Engineer: A tyrosine sits among the helices of this site, with a methionine and several basic side chains nearby. The target is a Roadblock/LAMTOR2 domain-containing protein from Caldisericota, possibly just one domain of it.

Target: MEEFEQIIKYFAENIEGLIFAGLVGRDGLPISIIAKENLEKAESSAEIAEVYNSVQRTVKALQLGNLEELFFSTEKMGIFVVTVSENYFIALGMKNPANIGRARLETRRMIPKIKEMIK

Starting nanobody, numbered sequentially like the target: QVQLAETGGGLVQPGGARTLSCAASESISSFNFLGWYRQAPGKPRELVAEIFSGGLKFYGDSLKGRFTISRDNAANTVNLQMNNLAPEDTALYYCNAERISGDEAYQYWGQGTQVTVSS

Predicted starting complex, target first:
Amino acid sequence: MEEFEQIIKYFAENIEGLIFAGLVGRDGLPISIIAKENLEKAESSAEIAEVYNSVQRTVKALQLGNLEELFFSTEKMGIFVVTVSENYFIALGMKNPANIGRARLETRRMIPKIKEMIK
Amino acid sequence: QVQLAETGGGLVQPGGARTLSCAASESISSFNFLGWYRQAPGKPRELVAEIFSGGLKFYGDSLKGRFTISRDNAANTVNLQMNNLAPEDTALYYCNAERISGDEAYQYWGQGTQVTVSS
């Protein structure tokens, strides 16, 4: 949807080092995704959704409520994932070192707006 | 010290139009967003409109289509065009801006300008 693309573009302009950004369903299907490098968007969304779902299952098994966010760092990038709703999350990939604080602040601002859009 | 100054308030007939302007003491490009909030007597403050860096805009419920936010970089102002005004639009209208420094967000507010729609 064009509205989600505008929000994703906003992240690209305001989060330094952003490699990709997406609004992704827990089923692994992206609503909107932008990547600055050669990235298999559909496969990446599905793989990140599997990570999200695995962590959510662990959170539930430990009776910790709902997953709010997760972050993992690799040799090539840091990946920040934040819950939007029961069925959707935002995923950001950033060049190392990742500015998690800025990523959290920008995504937190947009989550209520995204929730209104997917109602 | 950031200063925001609202102008353009006053008395208006139902169905009328009015443009509010917010002048900033620093470049409006230095803020993550600028926007307008309003507060009617006995009611909580509510979002009217906001504009983010890069031009992304949001409006309060039922205000889209009647109200338009824009920035004027030459004048260093953020403007709110209000059309088809009704008595329920009577409120004190505040300019608001946010700047992010490091991982913290700082909010700035103007003194407000009164818009009164007489029935």

Analyst: Every structure and binding change here is computed, not measured. The tyrosine is the target's Y10, initially contacted by the nanobody's N32 in CDR1 and F52 in CDR2. The nanobody's E50 and E98 form salt bridges with target K113 and R109 respectively, while CDR3 lies against target G101, R102 and L105.

Engineer: What do the nanobody substitutions F52Y and F58I do in CDR2?

Analyst: The modelled interaction gets weaker. The phenylalanines cover target I7, Y10, R109, M110, K113 and M117 between them. Their replacements leave the pose uncertain, so the new contacts are unknown.

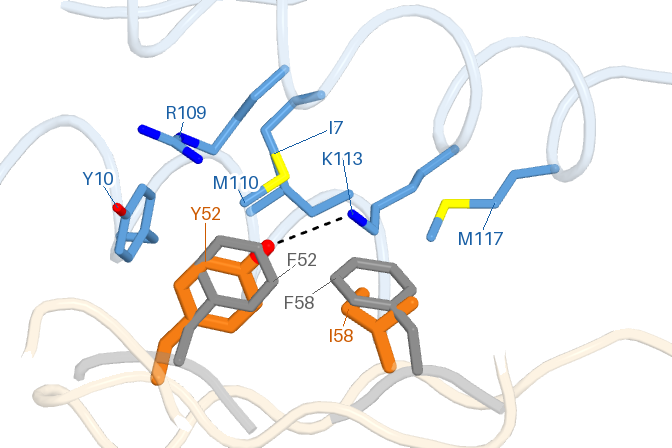
F52Y and F58I near target Y10, M110 and K113, with old side chains gray, new ones orange and target residues blue. The close-ups each come from a single predicted structure, whose polar contacts are dashed; the discussion ignores those that don't recur across predictions.

Engineer: And K57A in CDR2 with A105S in CDR3?

Analyst: The predicted effect is positive, making this the current lead. Position 57 has no steady contact either way, but S105 rests against target L105, which alanine only grazes. Elsewhere, binder F33 gains target Y10 and E50 gains a salt bridge to target R109, although some CDR2 contacts disappear. The benefit may come from that overall resettling.

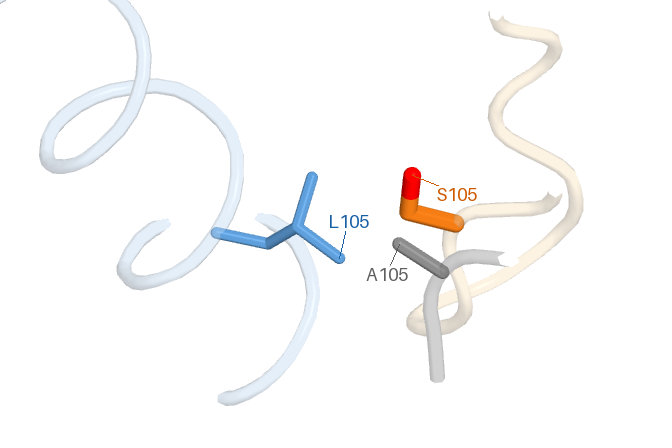
A105S beside target L105.

Engineer: What about S53R with E104R?

Analyst: The modelled interaction is essentially unchanged, so neither is kept. R53 hydrogen-bonds to target N14, which serine only brushes, while position 104 stays marginal to target L105. The added bond brings no evident net gain.

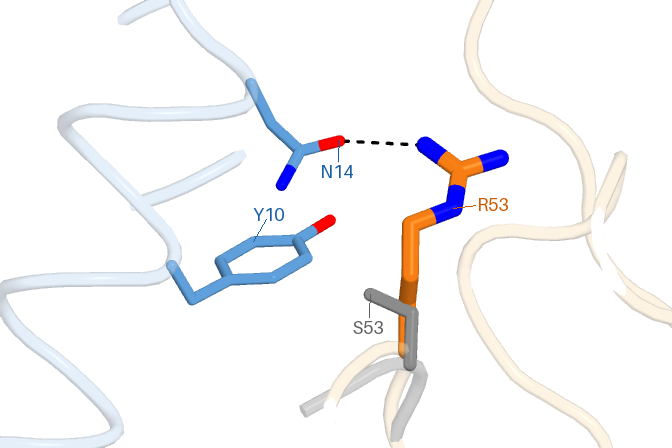
S53R near target Y10 and N14.

Engineer: How does N32Y with E50L fare?

Analyst: It is strongly disfavored by the calculation, and no reliable pose emerges. N32 hydrogen-bonds to target Y10 and N14, and E50 pairs with target R109 and K113. Leucine cannot form salt bridges, and tyrosine may be too large to replace asparagine.

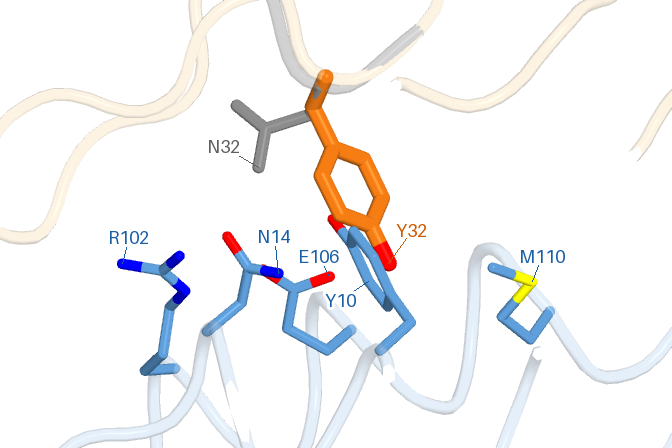
N32Y, overlaid on the earlier pose, near target Y10, N14 and E106.

Engineer: Suppose we take F52D and E104F.

Analyst: The modelled interaction gets much weaker, with the placement unresolved. F52 lies against target M110, probably a poor neighbor for a charged aspartate. E104 hardly reaches target L105, but its replacement could also contribute.

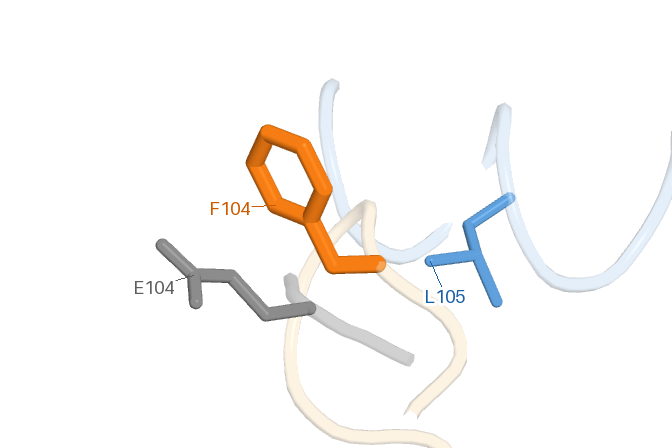
E104F, overlaid on the earlier pose, beside target L105.

Engineer: What happens with F33Q and F58Y?

Analyst: The predicted effect is strongly negative. F33 meets target Y10, R109 and M110, while F58 meets target K113 and M117. Both substitutions add polarity to these packing positions, a possible cause, though the new pose is too uncertain to tell.

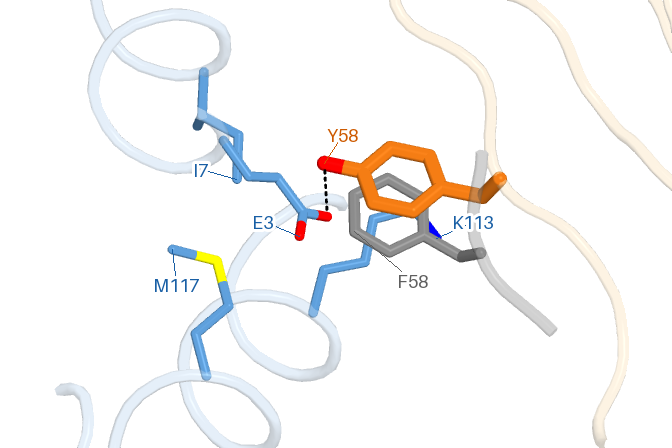
F58Y among target I7, K113 and M117.

Engineer: In CDR3, how about I100W and S101A?

Analyst: The calculation disfavors them. Tryptophan keeps isoleucine's contacts with target R102 and L105 and adds E106 and R109, while A101 loses a faint touch on target R102. CDR2 gains contacts, but binder N32 loses its hydrogen bonds and F33 leaves target Y10. The larger ring may be displacing CDR1.

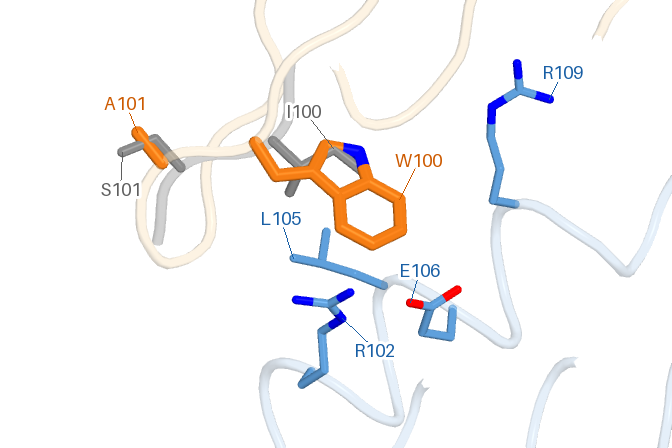
I100W and S101A near target R102, L105 and R109, with the old binder overlaid on the new pose.

Engineer: And F52L with E98Q?

Analyst: The modelled interaction weakens. L52 keeps target M110 and adds Y10, but Q98 offers target R109 only a hydrogen bond where glutamate makes a salt bridge. Losing the charge plausibly outweighs the extra packing.

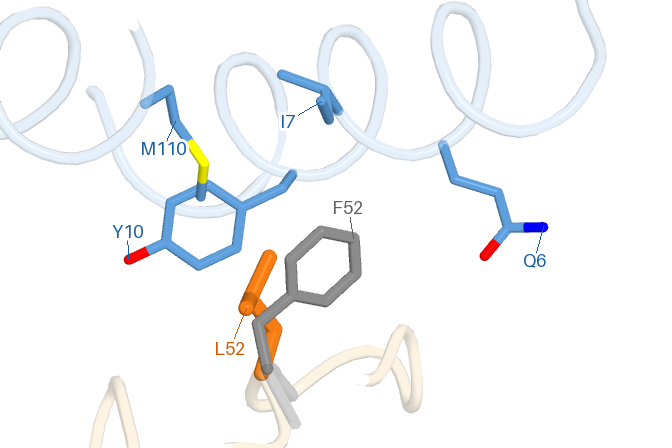
F52L near target Y10 and M110.

Engineer: What comes of D103I and S105G?

Analyst: The predicted effect is large and negative, without a trustworthy pose. D103 sits against target G101 and R102, and S105 against target L105. Removing an acid beside arginine could hurt, as could loosening the loop with glycine.

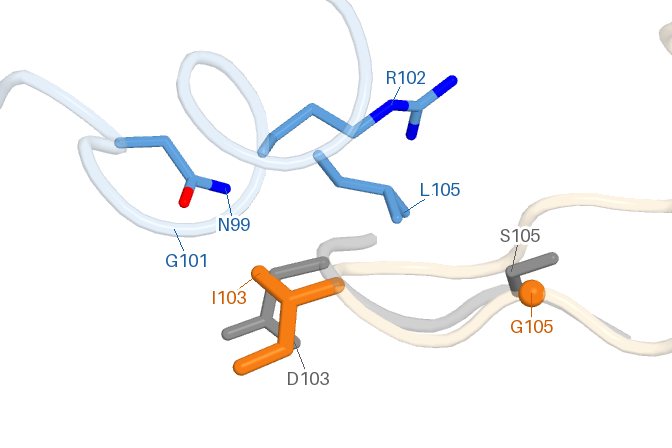
D103I and S105G near target G101, R102 and L105.

Engineer: How about G102K with D103Y?

Analyst: This pair is heavily disfavored by the calculation, and its position is unclear. The backbone of binder G102 hydrogen-bonds to target R102, which D103 also touches. Adding bulk and positive charge beside that arginine may disrupt the fit.

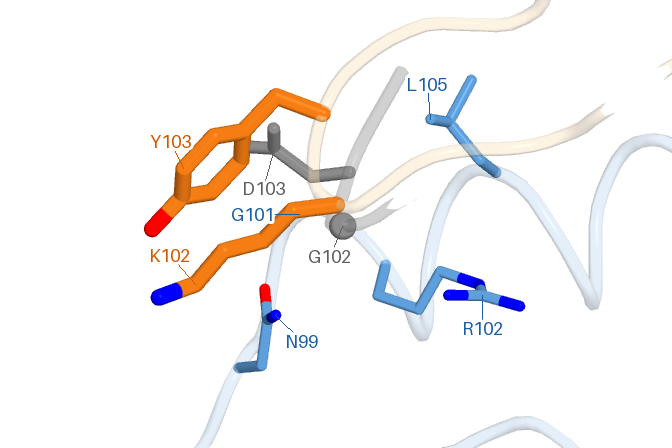
G102K and D103Y near target G101 and R102.

Engineer: Then I100V with S105E?

Analyst: The modelled interaction becomes far weaker, with no dependable pose. I100 and S105 both touch target L105, and I100 also reaches target R102. Valine may fall short, or glutamate may sit badly against the leucine.

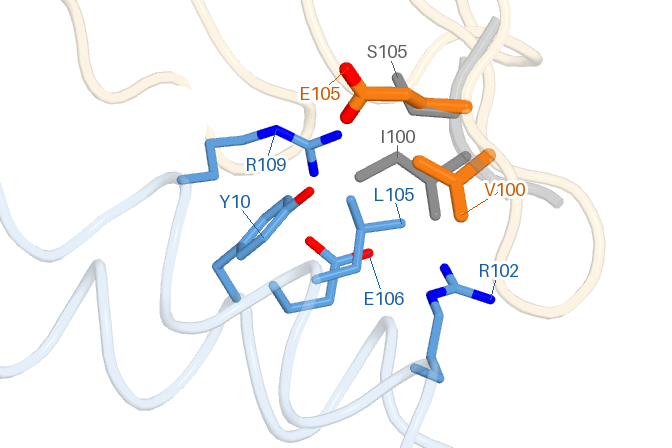
I100V and S105E near target R102 and L105.

Engineer: What of S53G and D103P?

Analyst: The predicted effect is sharply negative, and the complex is poorly defined. S53 only skims target Y10 and N14, whereas D103 lies against target G101 and R102. Proline might distort CDR3 there, though glycine could also unsettle CDR2.

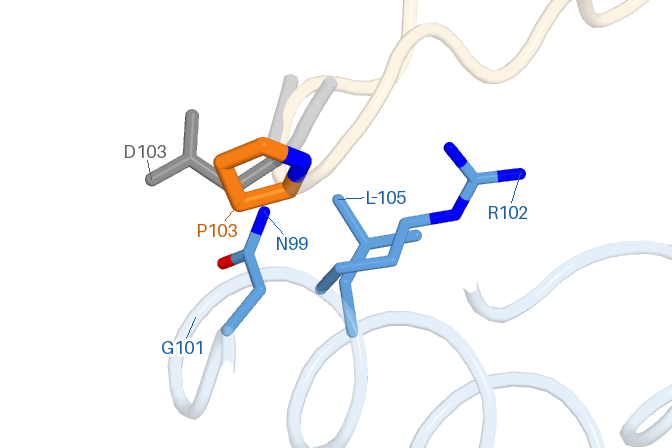
D103P, overlaid on the earlier pose, near target G101 and R102.

Engineer: And F33W with E98N?

Analyst: The calculation strongly disfavors this design and cannot place it reliably. Both original residues contact target R109. Asparagine gives up the salt bridge, and tryptophan may crowd the space F33 fills beside target Y10 and M110.

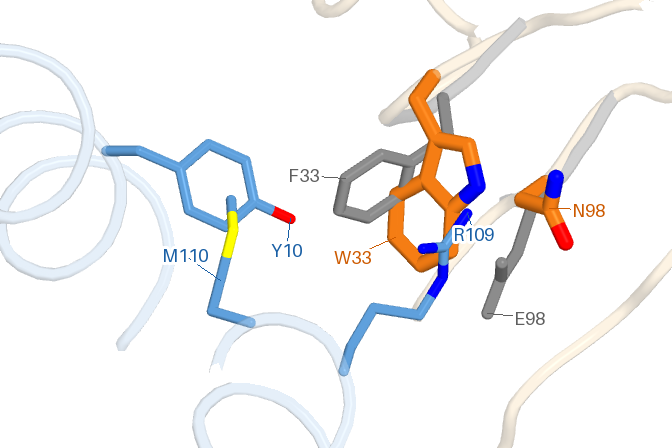
F33W and E98N, overlaid on the earlier pose, near target Y10, R109 and M110.

Engineer: What do F52I and S53N do?

Analyst: The modelled interaction gets much stronger, and this becomes the current lead. I52 keeps target M110 and adds Y10, while N53 settles against the same tyrosine, which serine only skims. Fuller coverage of that ring is a plausible reason. Leucine at 52 reaches the same partners in a weaker design, but that one also carries E98Q, so the two side chains cannot be compared directly.

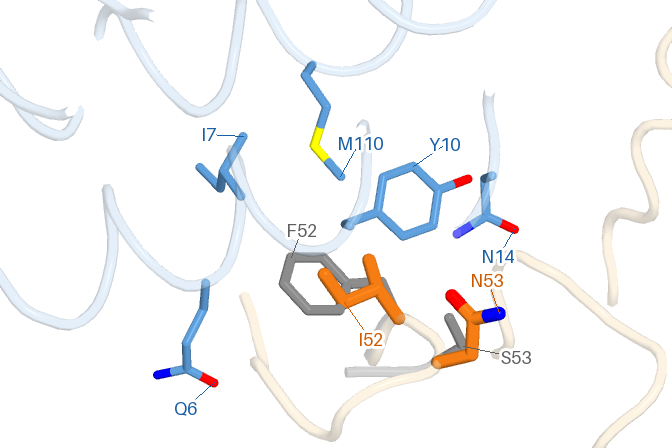
F52I and S53N near target Y10, N14 and M110.

Engineer: From there, F33Y and N53R?

Analyst: The predicted effect is positive, so both join the current lead. Y33 gives up target Y10 but holds R109 and M110. R53 stays on target Y10 and adds a hydrogen bond to N14, while binder F58 regains target M110. Arginine at 53 brings no gain in its earlier pairing, so any benefit may depend on its neighbors.

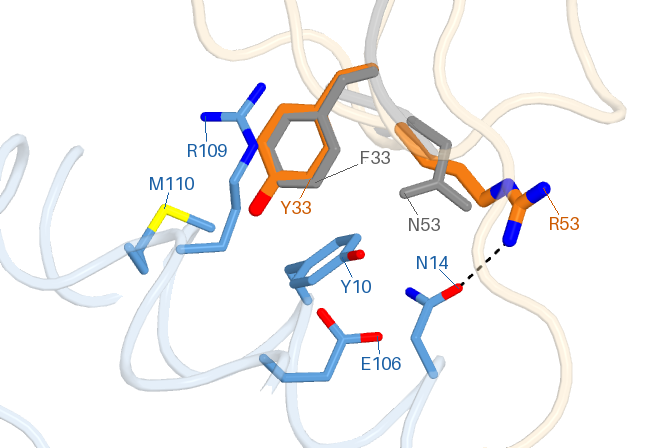
F33Y and N53R near target Y10, N14, R109 and M110.

Engineer: How do Y33L and S101G fare?

Analyst: The modelled interaction weakens greatly, leaving the pose in doubt. Leucine may not replace the flat ring against target R109 and M110. S101 scarcely contacts target R102, but glycine could make CDR3 floppier.

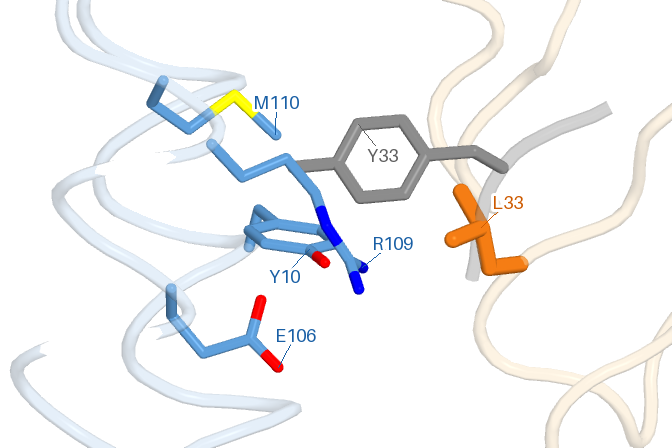
Y33L near target R109 and M110.

Engineer: What about L56F in CDR2 with D103T?

Analyst: They are disfavored by the calculation. F56 keeps target E3 and Q6 but loses I7, and binder F58 loses target M110. T103 touches target R102 as well as G101, but carries no charge. Reduced hydrophobic packing may explain the decline.

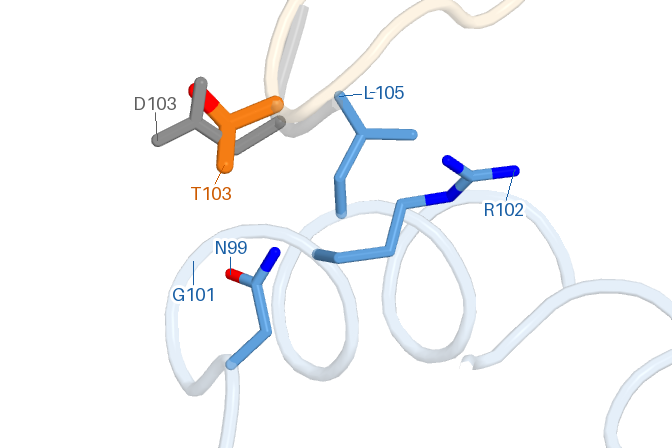
D103T near target G101 and R102.

Engineer: And Y33H with D103N?

Analyst: The predicted effect is very negative. N103 keeps target G101, adds R102, and hydrogen-bonds to N99 and the R102 backbone. However, H33 retains only target R109, and binder F58 trades target M110 for M117. Uncovering M110 or losing the acid may cost more than the new bonds supply.

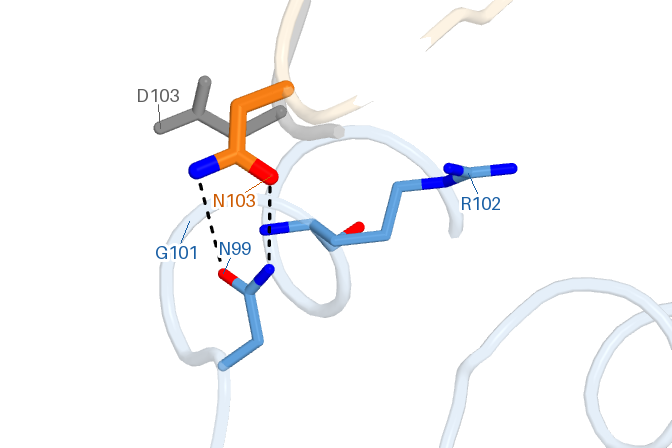
D103N near target N99, G101 and R102.

Engineer: What happens with G54T and F58A in CDR2?

Analyst: The modelled interaction gets much weaker. Where glycine only brushes target Q6, T54 hydrogen-bonds to its backbone and touches target K9 and Y10. Binder L56 also gains a bond to target Q6. But A58 keeps only target K113, losing I7 and M110, which again suggests that extra hydrogen bonds do not replace this packing.

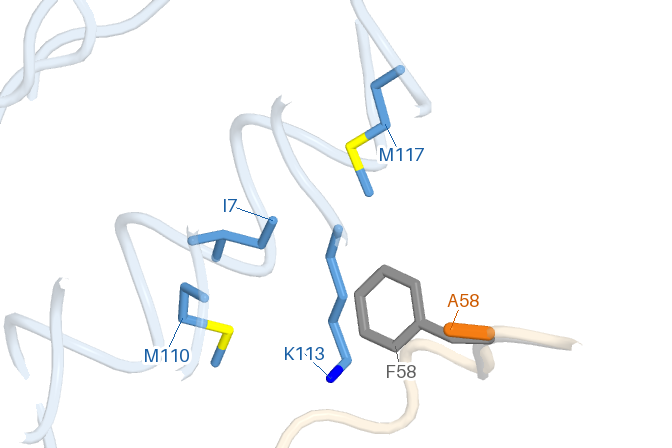
F58A near target I7, M110 and K113.

Engineer: Which design comes out best overall?

Analyst: The one carrying F33Y, F52I, S53R, K57A and A105S. Its modelled interaction is much stronger than the starting nanobody's, and its interface is predicted with confidence.

Final nanobody: QVQLAETGGGLVQPGGARTLSCAASESISSFNYLGWYRQAPGKPRELVAEIIRGGLAFYGDSLKGRFTISRDNAANTVNLQMNNLAPEDTALYYCNAERISGDESYQYWGQGTQVTVSS

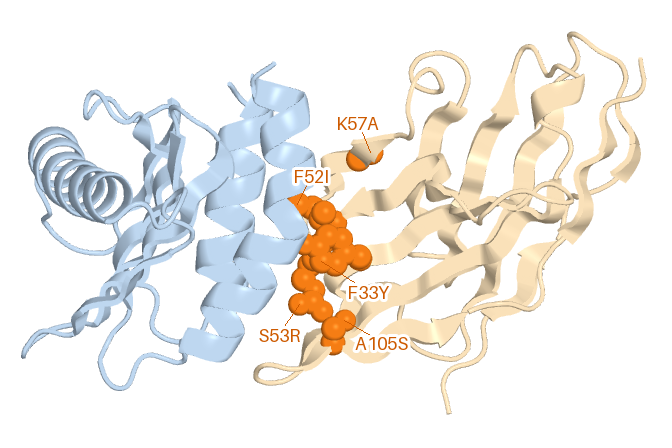
The final complex, with the target pale blue, the binder pale orange and side chains that differ from the start as orange spheres.

Engineer: So what does this target want from a binder?

Analyst: The predictions favor hydrophobic cover over target I7, Y10 and M110, supplied by tyrosine or phenylalanine at binder position 33, isoleucine at 52, leucine at 56 and phenylalanine at 58. They favor acids at binder 50 and 98 facing target R109 and K113, with N32 and R53 hydrogen-bonding to target Y10 and N14. In CDR3, the favored arrangement keeps I100, G102, D103 and a small serine at 105 along the target's G101, R102 and L105 patch.

The calculation argues against neutralizing those acids, crowding CDR3, or giving up M110 packing for additional hydrogen bonds. Because the substitutions come in pairs, each single-position preference remains an inference.